A nanobody against a Mytilus C1q domain-containing protein

The nanobody covers a patch of strands and loops on a C1q domain-containing protein from Mytilus. One strand leads into a loop carrying an arginine, an aspartate and a methionine, so charged and nonpolar groups lie close together. The structures here are modeled, and every effect on binding is a prediction drawn from them rather than a measurement.

The target sequence is: MVSTTLVLLLLCANLGKALASCNPDLERRPTFFASLKTSQTLSNVRDIVKFDEVKINIGRGYDSMTGIFTSPRNGIYIFSCTIMVNGGGGVQFQLNKNDQLYTNGYAANSNYGAQTVNSLVELRTGDKVYIKHSAGTSQNVYGHYFSTFSGYLLSK

The starting nanobody is: QVQLVETGGGLVQAGGSLRLSCAASGNTISDYRLGWYRQAPGKQRELVAAIAVFGTTYYADSVQGRFTISRDNAKNAVYLQMNSLTPEDTAVYFCNAVDPETFLDSGTYNYWGQGTQVTVSS

In silico complex, binder last:
Amino acid sequence: MVSTTLVLLLLCANLGKALASCNPDLERRPTFFASLKTSQTLSNVRDIVKFDEVKINIGRGYDSMTGIFTSPRNGIYIFSCTIMVNGGGGVQFQLNKNDQLYTNGYAANSNYGAQTVNSLVELRTGDKVYIKHSAGTSQNVYGHYFSTFSGYLLSK
Amino acid sequence: QVQLVETGGGLVQAGGSLRLSCAASGNTISDYRLGWYRQAPGKQRELVAAIAVFGTTYYADSVQGRFTISRDNAKNAVYLQMNSLTPEDTAVYFCNAVDPETFLDSGTYNYWGQGTQVTVSS
């Protein structure tokens, strides 16, 4: 005998987003905001900025240990990234979708200098977005809550 | 509340393999970042491997290429496959689960198992 609860779960899995459409309060929009508490040295082009102070992580897509947002749902997302430097060099960075460059950024060397990039990105479930170092030399991202990374689902 | 129980530890010769398992109860692990930490005598606990809610993995440099973390949400379990073991891998291994949706509030949503001993002989 299959329980009513199991039947409803199987129907939801087969219908995809039908349940969320009927009751939007059941499915909150993926949203995250993280800041950099501890300054981070980026040593090579493979390094990812790991914003370590997570303020919002609705939908659990952002992982501070990797610095990667993994999309929980299909849709168009908006992302914002601010990188601050504070004397000692600039920072070259990029927003990646999966393993591809999407948008470049460069925070020029200055005291408390910052660069913000904003991007609209179409994502499928499982797509990754992250802030990657785009230089081969050591560069320092200023922490102390000045550098930030955030995003949310704008439209389905 | 999540309760975590590790199994699969033991004595193995250098070059050998072990597979650690961590069974969770009390709640599903599907919403959790899962990890394996280890602590050798006289040393601080260190992160070995982690797997995010949606599957992205992280490995410490000392185990990269030798260890593989995986999760099975249907069985409510996380695993660590350890290959090419050396005596330096000798430690107590702990399973960890963290709900990443909450604000960073140290330790409040952070669950640990009691650990399983892994001993690698020469």

Numbering runs sequentially along each chain, without an antibody scheme. At the start, binder D31 in CDR1 and D99 and E101 in CDR3 form salt bridges with target R60. In CDR2, F54 lies across target R60, G61, T70 and P72. Each variant is built on and compared with the reference, the best design so far, beginning with this one.

D31F with R33S, both in CDR1, is predicted to impair binding severely. In the reference, D31 pairs with target R60, while R33 pairs with target D63 and rests against M65. Neither phenylalanine nor serine can form a salt bridge, which may be why the variant has no reliable placement on the target.

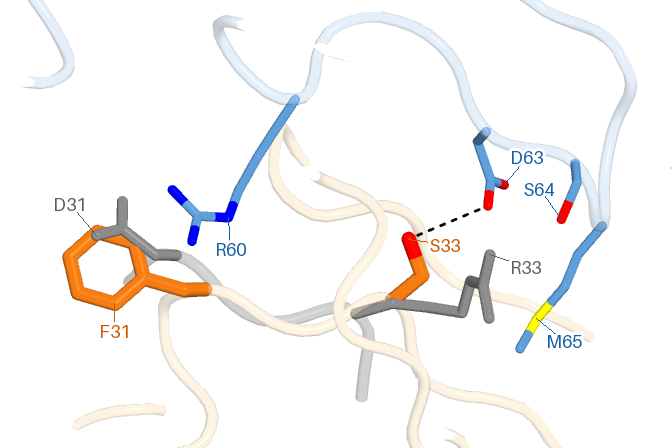
D31F and R33S beside target R60, D63 and M65, with old side chains gray, new ones orange and target residues blue. The close-ups each come from a single predicted structure, whose polar contacts are dashed; the text goes by what most predictions agree on, which may be fewer bonds.

The CDR3 mutations T102V and F103Y are expected to enhance affinity. T102 has no consistent contact, whereas V102 lies along target K55, I56 and N57 and makes a backbone-to-backbone hydrogen bond with N57. The ring at binder position 103 moves from target K55 and I56 to I58. Valine favors an extended backbone and plausibly helps the loop pair with this strand, though the two effects cannot be separated. This variant becomes the reference.

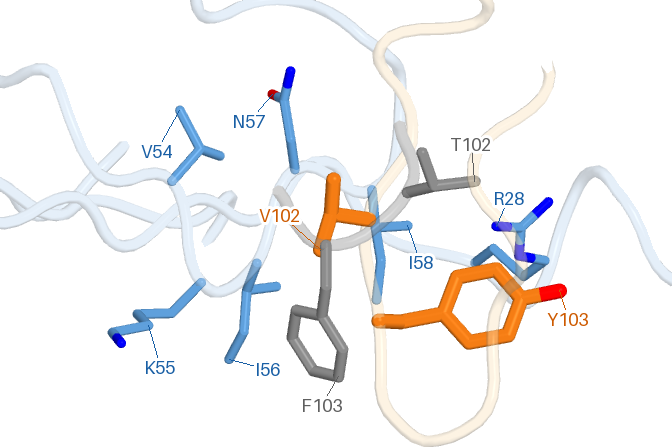
T102V and F103Y with target K55, I56, N57 and I58.

Combining A50M and A52W in CDR2 with D99E and Y103Q in CDR3 is predicted to impair binding greatly. No dependable pose emerges. Tryptophan may be too large where A52 meets target D63, glutamate lengthens a side chain already paired with target R60, and glutamine removes the ring lying on target I58.

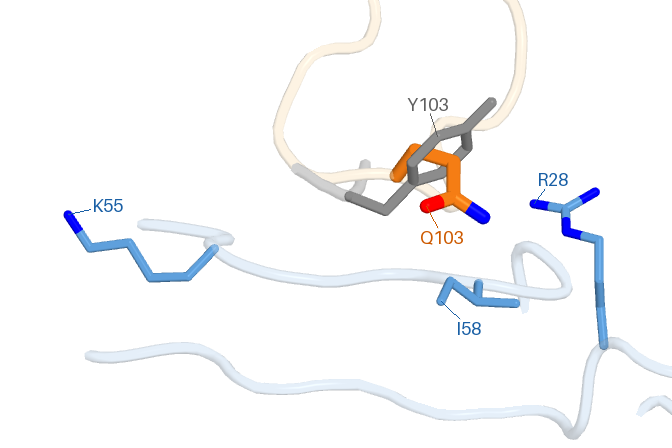
Y103Q, laid onto the earlier design's pose, with target R28, K55 and I58.

For D31W with T56F, the expectation is sharply reduced affinity. W31 keeps the backbone hydrogen bond and packing with target R60 but gives up the salt bridge. In CDR2, F56 meets target T66 and I68, where threonine touches K128. Binder A50 gains contact with target M65, but A52 leaves target D63 and V53 leaves R60, suggesting that the larger rings unseat CDR2.

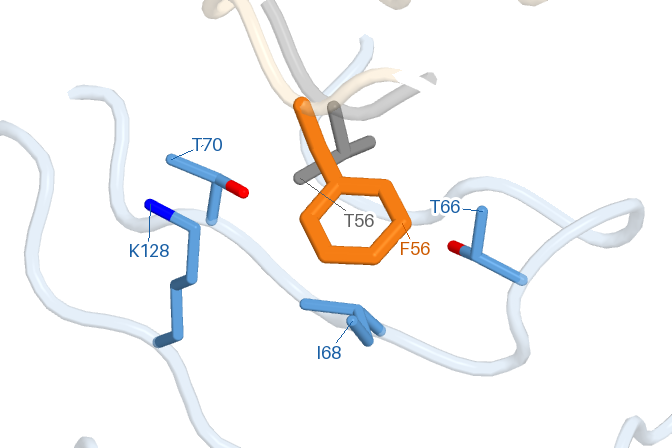
T56F among target T66, I68, T70 and K128.

A variant carrying F54Y, D99E, V102L and Y103H is predicted to impair binding heavily. These fairly conservative mutations alter the residues facing target P72, R60 and the K55 to I58 strand all at once. Several small misfits may add up, but without a trustworthy pose none can be singled out.

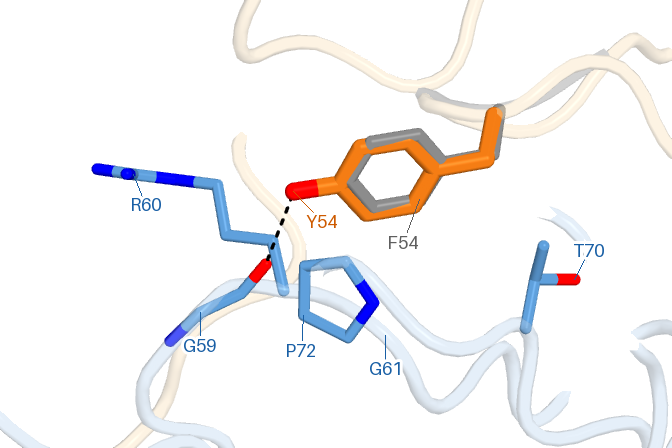
F54Y with target R60, G61, T70 and P72.

Together, T56Q and T57I in CDR2 and P100A and Y103W in CDR3 are expected to reduce affinity greatly. Q56 adds contact with target I68, W103 adds target R28, and I57 only grazes target T66, as threonine does. A100 keeps the backbone hydrogen bond to target N57 but no longer leans on R60, and binder V102 loses target K55. These modest changes do not explain so large a drop.

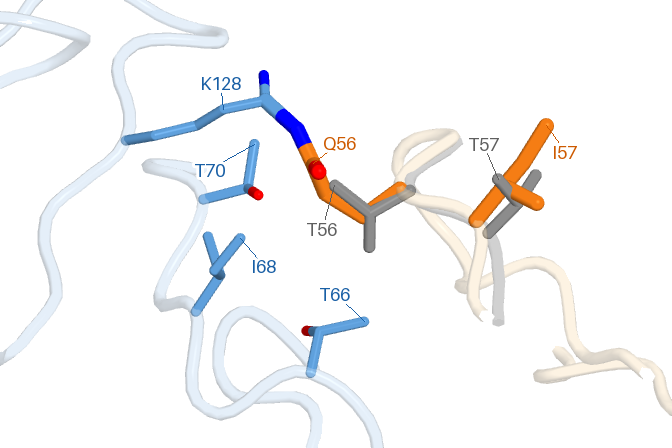
T56Q and T57I near target T66, I68, T70 and K128.

With D31Y, R33H, P100Y and E101R, binding is predicted to be severely impaired, and the variant cannot be placed with confidence. D31 and E101 both pair with target R60 in the reference. Removing those acids and putting an arginine in place of one probably turns attraction into repulsion.

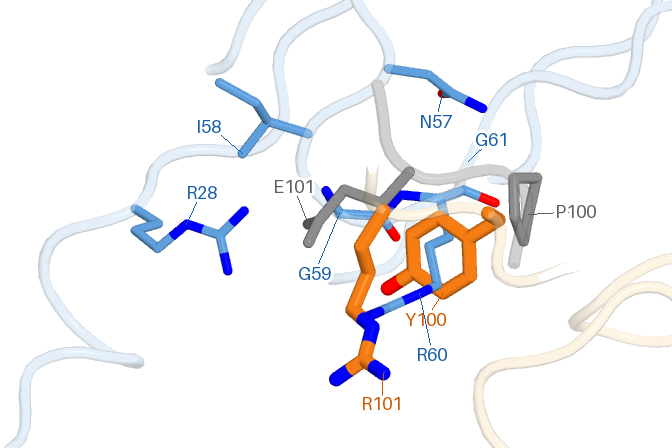
P100Y and E101R, laid onto the earlier design's pose, with target R28, N57, I58 and R60.

D31Q plus the CDR2 mutations A52Y, V53E and T56W is expected to reduce affinity steeply. The pose is uncertain. Glutamine cannot keep the salt bridge to target R60, and large rings may crowd the sites beside target D63 and K128. Introducing an acid where V53 touches target R60 does not rescue the combination.

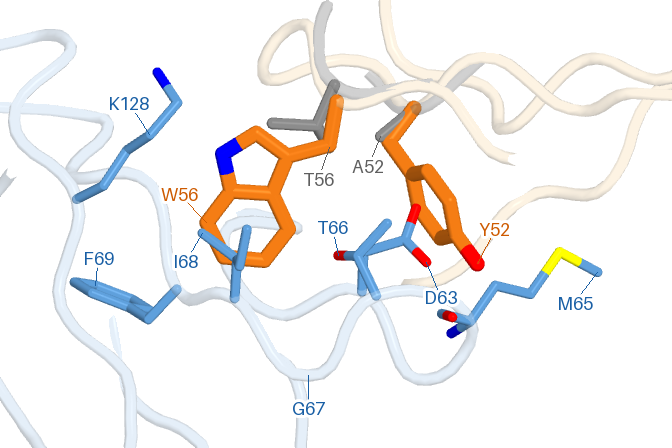
T56W and A52Y, laid onto the earlier design's pose, with target D63, T66, I68 and K128.

The neighboring CDR3 mutations P100R and E101V are predicted to impair binding strongly. In the reference both residues touch target R60, and E101 also pairs with its charge and hydrogen bonds to the backbone of G59. The variant finds no convincing pose, plausibly because it loses that carboxylate and brings a positive charge toward the target's arginine.

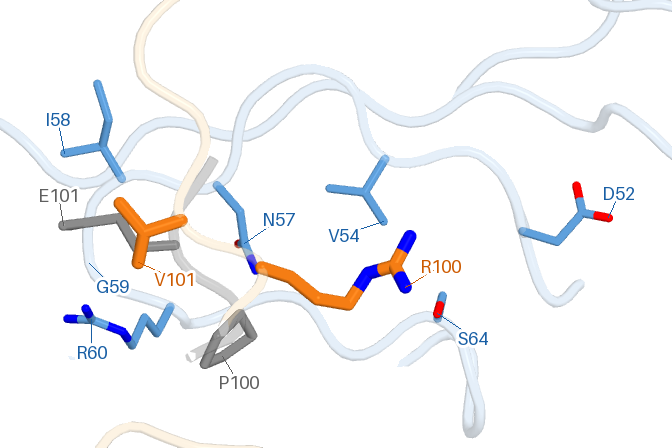
E101V and P100R with target N57, I58, G59 and R60.

Much reduced affinity is expected from A52G, T56N, V102T and Y109E. Glycine removes the methyl group beside target D63, and V102T restores the threonine that made no lasting contact with the target strand. T56 borders target K128 in the reference, while Y109 in CDR3 has no regular partner. The variant's placement is too uncertain to read new contacts.

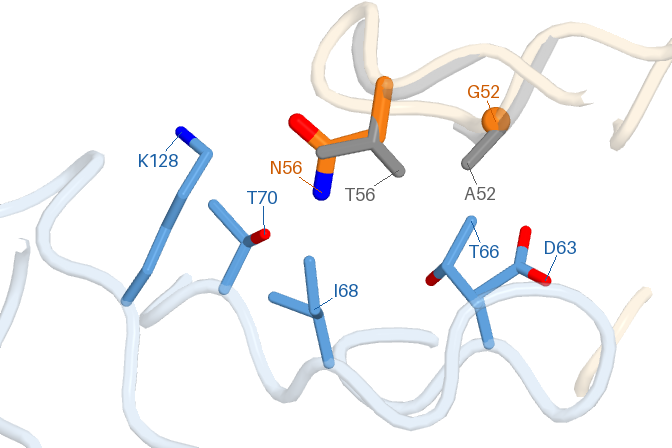
T56N and A52G, laid onto the earlier design's pose, with target D63, I68, T70 and K128.

R33H, F54Q, T56Q and Y58I together are predicted to impair binding severely. Binder R33 and Y58 both rest on target M65, and F54 spans the surface from target R60 to P72. Replacing them probably strips away much of this packing, although no reliable pose is available to confirm it.

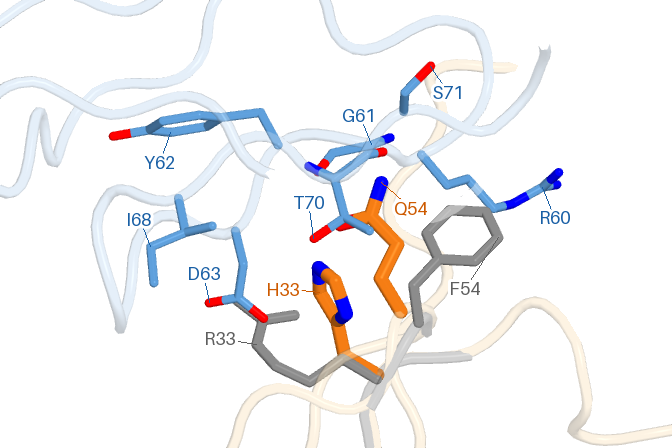
F54Q and R33H, laid onto the earlier design's pose, with target R60, G61, D63 and T70.

A52S in CDR2 with V98K in CDR3 is expected to reduce affinity. Serine still touches target D63, and position 98 has no stable target contact before or after. Binder F54, however, loses its packing against target R60, so either mutation may act indirectly by shifting a loop.

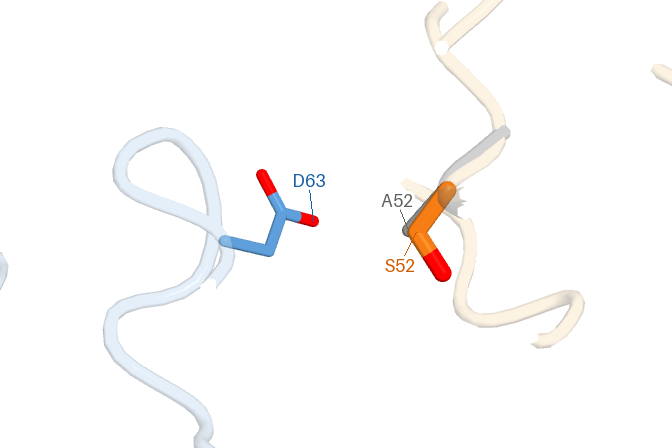
A52S beside target D63.

Pairing R33K with F54D is predicted to impair binding greatly, leaving no well-defined pose. Lysine preserves the charge of the arginine lying against target M65, though not its shape. Aspartate looks the harsher change, since a short, strongly hydrated acid cannot cover target G61, T70 and P72 as a phenyl ring does.

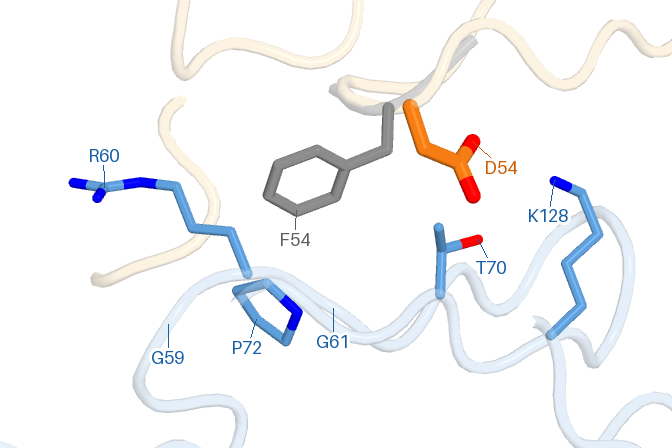
F54D, laid onto the earlier design's pose, with target R60, G61, T70 and P72.

When D31Q, A52M, F54L and Y58S are combined, affinity is expected to be far lower. The variant gives up a salt bridge to target R60, adds bulk beside target D63 and removes both CDR2 rings. It has no credible pose, and any of these changes could contribute.

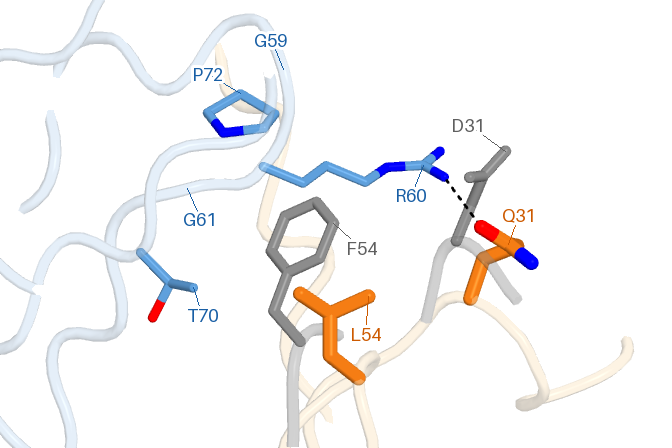
F54L and D31Q with target R60, G61, T70 and P72.

T56N in CDR2, with P100T, S106Y and Y109E in CDR3, is predicted to improve binding. Where T56 simply touches target K128, N56 contacts I68 and K128 and hydrogen bonds to T70 and K128. T100 retains the backbone hydrogen bond to target N57 without proline's packing on R60, and binder positions 106 and 109 still have no steady partner. The asparagine's hydrogen bonds are the likeliest source of the gain, though no variant isolates them. T56N and Y109E also appeared alongside A52G and V102T, which now look the more probable causes of that loss. All four mutations pass into the new reference.

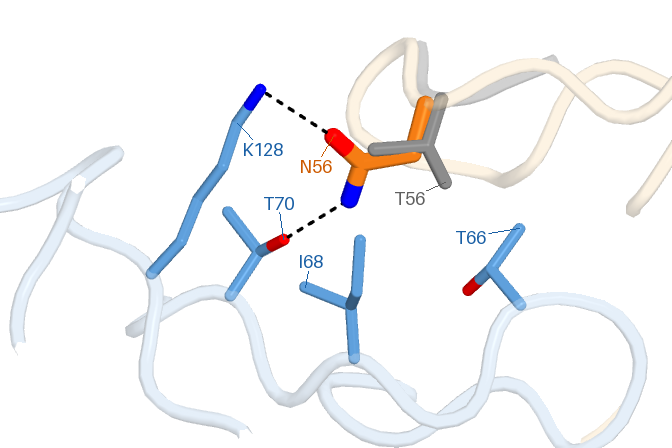
T56N with target T66, I68, T70 and K128.

D31Y, Y58N, D99P and Y103G are expected to reduce affinity sharply. Y31 still lies against target R60 but loses the salt bridge and backbone hydrogen bond, and P99 forfeits another salt bridge to it. Y103 rests on target R28 and I58 in this reference, whereas glycine merely brushes K55. The firmer contact of N58 with target M65 evidently does not compensate.

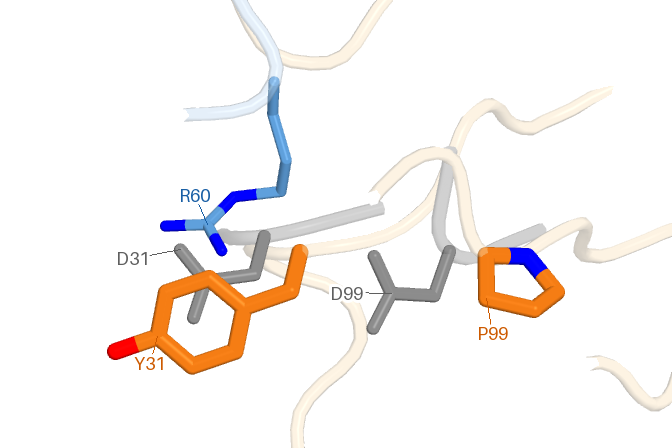
D31Y and D99P beside target R60.

The best design overall carries T56N, P100T, T102V, F103Y, S106Y and Y109E. Its interface is modeled with confidence, and it is predicted to bind far better than the starting nanobody.

Its sequence is: QVQLVETGGGLVQAGGSLRLSCAASGNTISDYRLGWYRQAPGKQRELVAAIAVFGNTYYADSVQGRFTISRDNAKNAVYLQMNSLTPEDTAVYFCNAVDTEVYLDYGTENYWGQGTQVTVSS

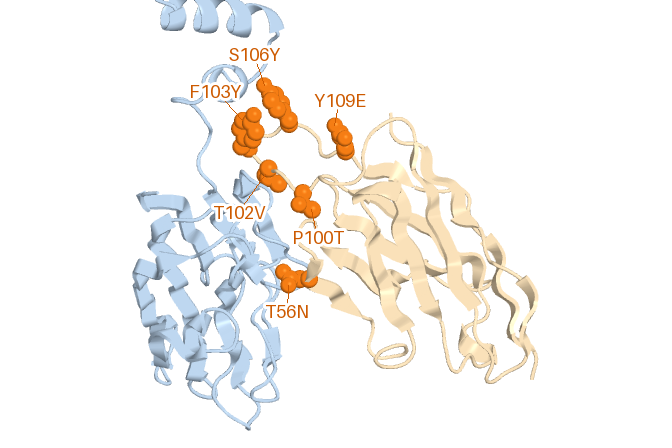
The whole final complex, with the target pale blue, the binder pale orange and side chains that differ from the start as orange spheres.

Because the mutations always come in groups, preferences at single positions are inferences. The predictions favor a binder that surrounds target R60 with acids at D31, D99 and E101 and covers the adjoining surface with the phenyl ring of F54. Along the target strand, they favor backbone hydrogen bonds to N57 from binder positions 100 and 102, a compact nonpolar valine at 102, and a tyrosine at 103 against target R28 and I58. Elsewhere they favor binder R33 beside target D63 and M65, alanine at 52, and a short amide at 56 that can hydrogen bond to target T70 and K128. They argue against removing acids or adding positive charge near target R60, replacing binder F54, and putting bulky side chains at binder positions 52 or 56.